# Substitutions in a minibinder against a Nocardiopsis HicB family antitoxin

The target is a type II toxin-antitoxin system HicB family antitoxin from Nocardiopsis.

Target sequence: MNRVEHHYDAWCERDGRSWSIDVPDLRIHTYAHTLGEAEVMAGDAISGVLDVPLEDVRVSLHVQGADDTVSRAREARRARDLAVSREREALAGAIGALVEIGASQRDIALLLGISHQRVSQISAERSRGPGGRTPP

Starting binder: NSSDKDNAIPRLVTRKLLPNGDVFFIVGFKLPNGDRVNRPAVIKAKDYDPDIEEDVLLEILVEMTIEDFYDFYERVILPR

Backbone model:
């Protein structure tokens, strides 16, 4: 069963040493000392206004004047993380195939353009990972 | 406008025990136009009675936050 979620945007603006937080769809104006606190404070306020469990509330934080740049940075980070994951998978597959052909770790490192240490690390993770091949 | 802030209805929104024993509160002031303005208060561990009745607690919290609420209202709410 999918959980019912109440998703709201919270707009944060610097207010002295604090954050002024606006949830316009519910006309909520609250505060926090940090942005980590802002998510919690906004969620608590929404939970109270709607009379729903906090775990059913989702908050997206936006900083006035910086929302576009923060969103672009977040998206770029997610793309980088995905690419790193795909590269590791591809290296593991190539290392596995080259080992079966009889290539040494030195030759594998040369061919793939990575360090001998990196080859060894990926080989060890491949042996320990879920669904990893267990030698007979 | 300024009369709206005088007609705000307070309520206790949040009560949270902090690691050091102090208790953190949020007082919600509901304005006649539907805006809800939340303001913080902290009661020190030595001053907090965990058996306090909620209406008495709310009265104390409103006294602690009313000046801050009026300042926030005039600075943030009224210009909009």

All structures and outcomes here are computed rather than measured, so read each effect on binding as a prediction.

1. Mutant N38Y/F72E shows a predicted loss in affinity. In the starting binder, Asn38 on strand 3 pairs backbones with target His29 and rests against target Thr30, while Phe72 on helix 2 also touches that histidine. The mutant cannot be placed reliably on the target. Crowding by tyrosine or loss of the phenyl ring could be responsible, and the starting design remains the parent.

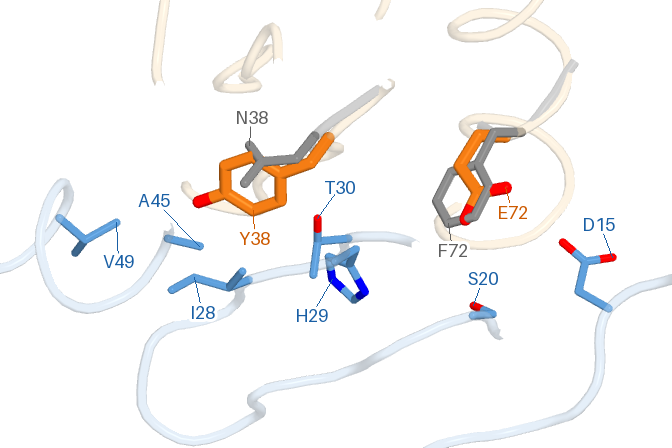
N38Y/F72E laid onto the parent's pose near target His29 and Thr30, with old side chains gray, new ones orange and target residues blue. These views use one predicted model apiece and draw its polar contacts as dashes; the text counts only contacts that most of the models share.

2. With R36I, binding should strengthen. Either residue at this strand 3 position makes backbone hydrogen bonds with target Arg27 and His29 and lies against target Val49. Isoleucine probably suits that nonpolar neighbor better, and its branched side chain favors a strand conformation. This mutant becomes the parent.

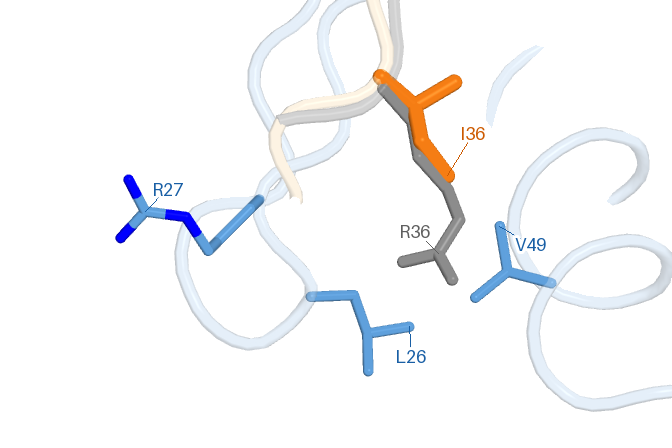
R36I beside target Leu26, Arg27 and Val49.

3. The substitution V37I is predicted to roughly match the parent. Both side chains reach from strand 3 to target His29, so the extra carbon seems to add little. Val37 stays.

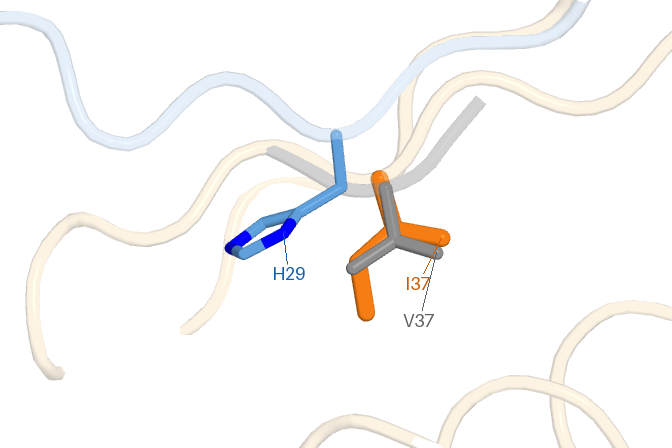
V37I beside target His29.

4. For I36M/V37M, the prediction is worse binding. Binder Met36 keeps the backbone pairing but loses target Val49, while Met37 still meets target His29. Strand 1 gains contacts, but binder Phe24 leaves target Tyr31 and binder Asn38 leaves target Thr30. Two flexible side chains may support the strand less well than branched ones, and neither is kept.

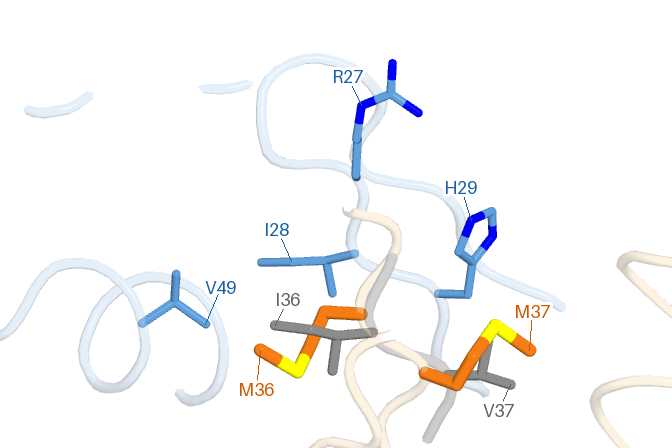
I36M/V37M with target Arg27, Ile28, His29 and Val49.

5. Following R75M/I77M, the binder is expected to hold the target far less tightly. In the parent's helix 2, Arg75 forms a salt bridge with target Asp15 and Ile77 leans on target His29. The mutant has no dependable modeled pose, so the missing charge, the altered packing or both could be to blame. The parent stands.

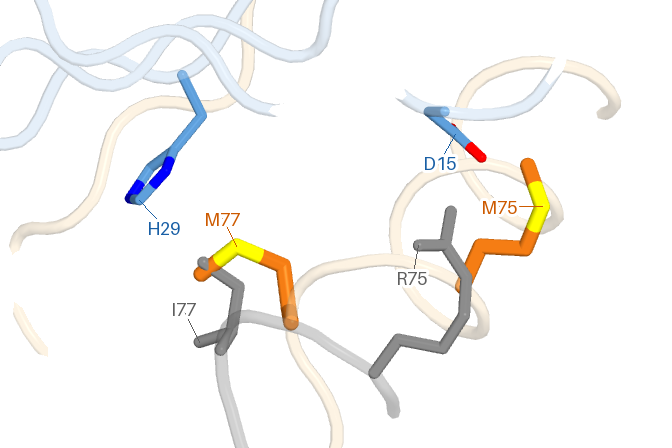
R75M/I77M near target Asp15 and His29.

6. Mutant V76L gives a computed loss in affinity. Binder Val76, on helix 2, has no consistent target partner, whereas leucine reaches target Asp15. Binder Asp35 gains a hydrogen bond to target His29, but binder Asn38 loses one to target Thr30, and Phe24 parts from target Tyr31. A greasy group beside a carboxylate is probably poor compensation, and Val76 is retained.

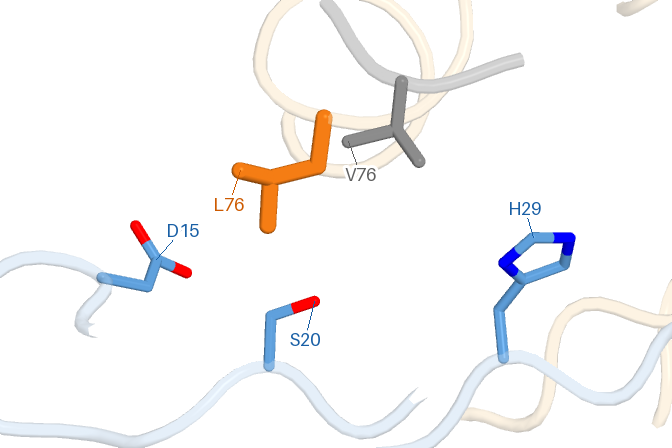
V76L with target Asp15, Ser20 and His29.

7. When D35Q is applied, binding should weaken sharply. Binder Asp35, on strand 3, sits against target Arg27 and His29 and forms a salt bridge with the arginine. Glutamine is longer and neutral, which may explain why no convincing complex emerges. Asp35 stays.

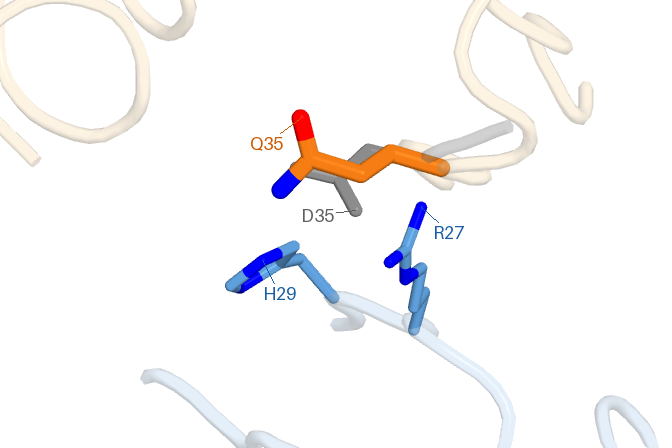
D35Q near target Arg27 and His29.

8. The pair N38A/R80M is predicted to outperform the parent by a wide margin. Binder Ala38 gives up asparagine's packing against target Thr30, but its backbone hydrogen bonds to target His29 and Thr30. At the binder's C-terminus, Met80 settles against the His29 that arginine only grazed. Strand 1 also engages, with Val13 meeting target Ala45 and Gly48 and Thr14 bonding to the backbone of target Asp44, although binder Phe24 and Pro40 lose target Tyr31 and Val37 loses target His29. The smaller residue 38 may allow closer seating, but the two effects cannot be separated. Both substitutions carry forward.

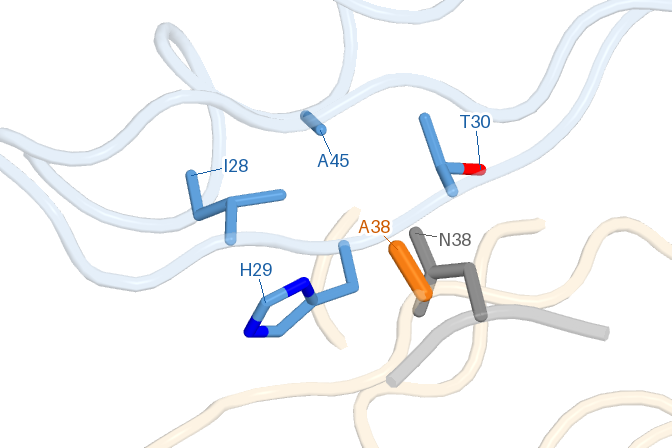
N38A among target Ile28, His29, Thr30 and Ala45.

9. For V13M/I77T, the computed verdict is much worse. On strand 1, Met13 keeps valine's contacts with target Ala45 and Val49 but misses Gly48 on the same helix. Binder Thr77 and Met80 both lose target His29, and Ile36 loses target Val49. Nonpolar packing seems to suffer at both sites, and the pair is dropped.

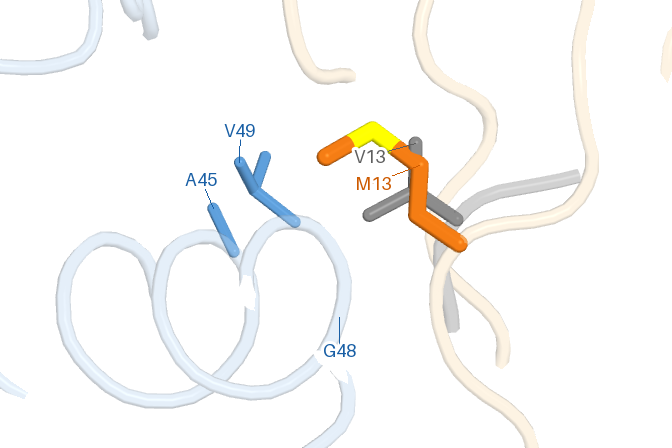
V13M facing target Ala45, Gly48 and Val49.

10. After A38L/I77H, the design is expected to bind far less tightly. Binder Leu38 keeps its backbone bonds and reaches target Ile28 and Ala45, yet Ile26 loses target Met41 and Ile36 loses target Val49. Target His29 gains binder Leu78 but loses residues 77 and 80. Leucine may wedge the surfaces apart, or histidine may replace isoleucine poorly. The parent is unchanged.

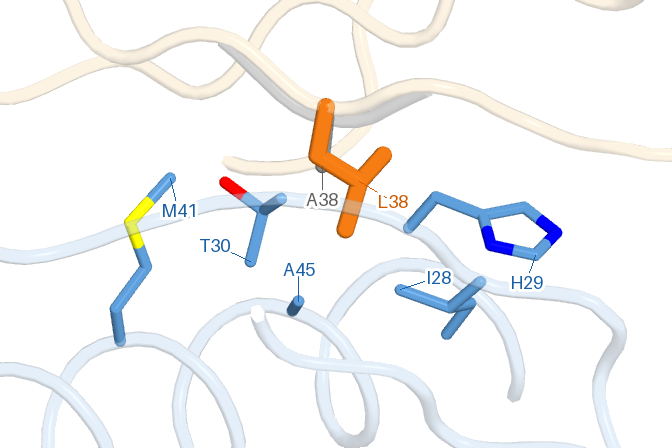
A38L among target Ile28, His29, Thr30, Met41 and Ala45.

11. Mutant K16I shows a predicted drop in affinity. Binder Lys16, on strand 1, forms a salt bridge with target Asp44. Isoleucine still touches that aspartate but cannot pair with its charge, the likely cost, and binder Phe24 loses its contact there too. Lys16 stays.

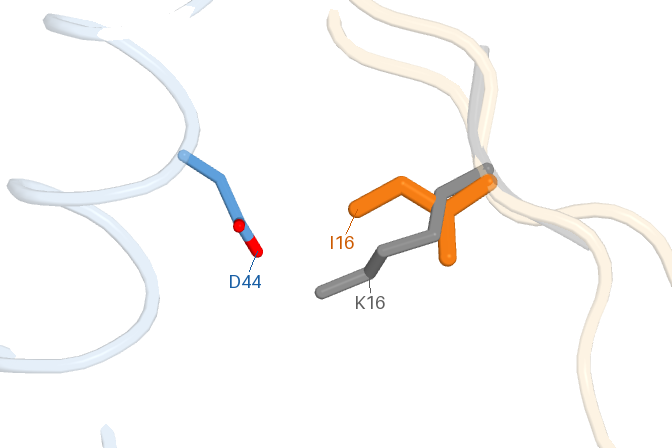
K16I beside target Asp44.

12. With R11F, binding should remain about the same. Binder Arg11, on strand 1, only brushes target Gly48 and Val49, and phenylalanine finds no lasting partner. The position appears peripheral, and the accompanying separation of binder Phe24 from target Asp44 has no evident cost. The parent keeps Arg11.

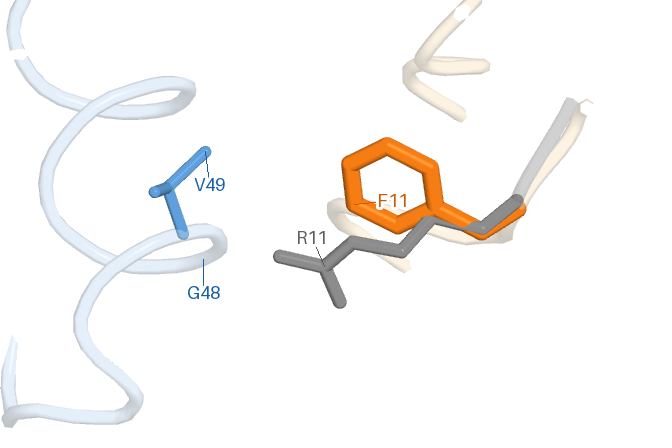
R11F near target Gly48 and Val49.

13. The pair I26A/D35E is predicted to fall far short of the parent. Binder Ile26, on strand 2, covers target Met41, Asp44 and Ala45, while Asp35 has a salt bridge to target Arg27 and a hydrogen bond to target His29. The mutant's placement is too uncertain to read. Alanine may leave a gap, and glutamate may carry the charge too far out. Neither is kept.

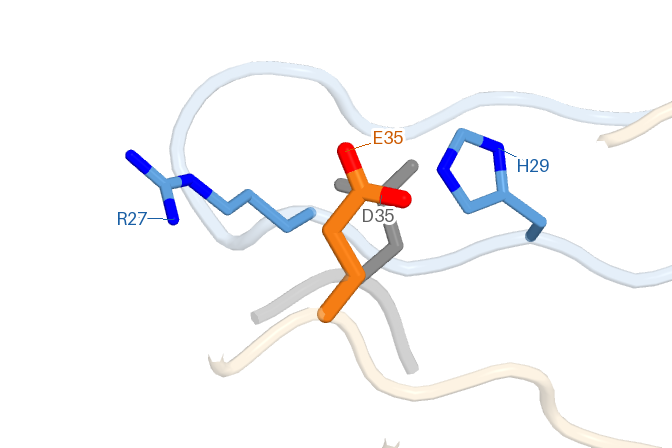
D35E near target Arg27 and His29.

14. For I26V, the prediction is weaker binding. Valine still touches target Met41 but no longer reaches target Asp44 or Ala45. Isoleucine's extra carbon apparently helps span this face of the target helix, so Ile26 stays.

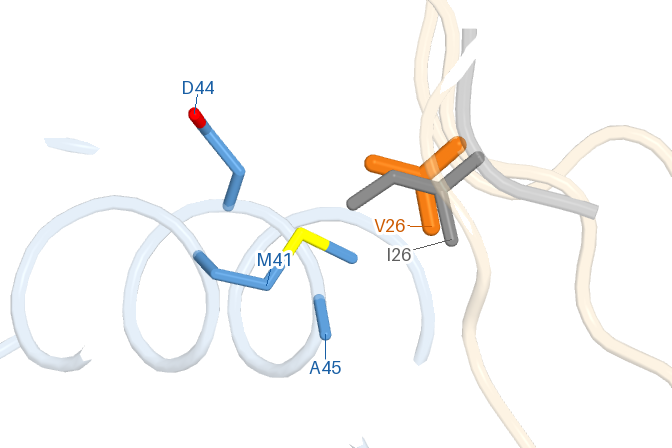
I26V facing target Met41, Asp44 and Ala45.

15. Following D35L, the binder is expected to hold less tightly. Leucine lies against target Arg27 and His29 but supplies neither the salt bridge nor the hydrogen bond, suggesting that packing alone is insufficient here. The contacts do not explain why glutamine costs more, albeit in an earlier parent. Asp35 is retained.

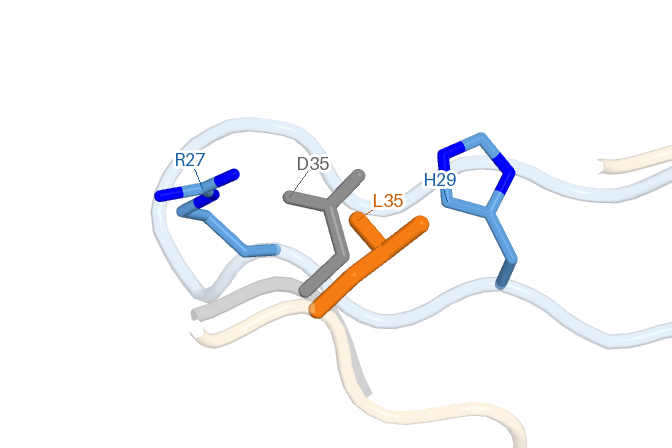
D35L beside target Arg27 and His29.

16. Mutant R39V gives a predicted gain in affinity. On strand 3, valine keeps arginine's contact with target Tyr31, and binder Pro40 now meets that tyrosine too. A compact, strand-favoring side chain may help this segment sit against the ring. The substitution is kept.

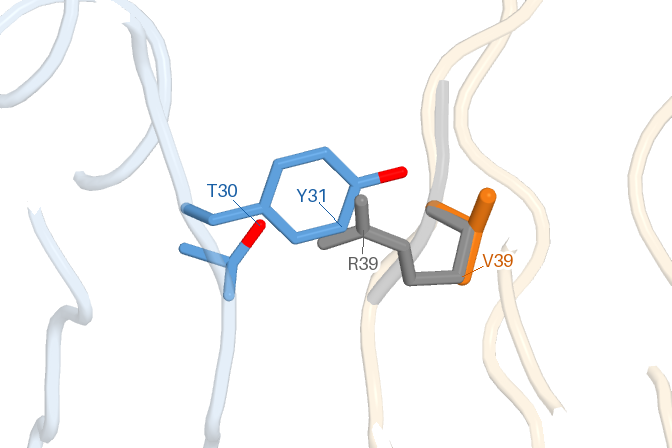
R39V beside target Thr30 and Tyr31.

The best design overall carries R36I/N38A/R39V/R80M. It has a confidently modeled interface and is predicted to bind far better than the starting binder.

Final sequence: NSSDKDNAIPRLVTRKLLPNGDVFFIVGFKLPNGDIVAVPAVIKAKDYDPDIEEDVLLEILVEMTIEDFYDFYERVILPM

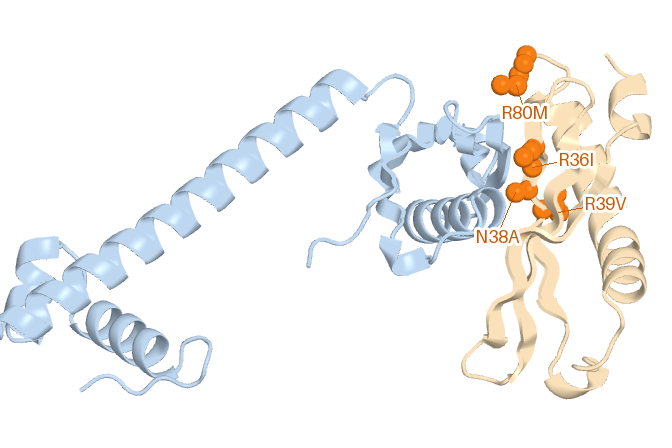
The final complex, with the target pale blue, the binder pale orange and the side chains of R36I/N38A/R39V/R80M as orange spheres.

The predictions favor a binder whose strand 3 pairs backbones with target Arg27 and His29 and carries compact nonpolar side chains: Ile36 against target Val49, and Val39 and Pro40 against target Tyr31. Alanine is favored at binder position 38, though only tested together with Met80. The target helix is best covered by binder Val13 and Ile26, and target His29 by the hydrophobic binder residues Phe72, Ile77 and Met80.

Around that packing, the models favor salt bridges from binder Asp35 to target Arg27, binder Lys16 to target Asp44 and, less certainly, binder Arg75 to target Asp15. They argue against removing those charges, shortening binder Ile26 or putting leucine at binder position 76. Bulky residues at binder position 38 and polar ones at 77 also look unfavorable, although that evidence comes only from double mutants.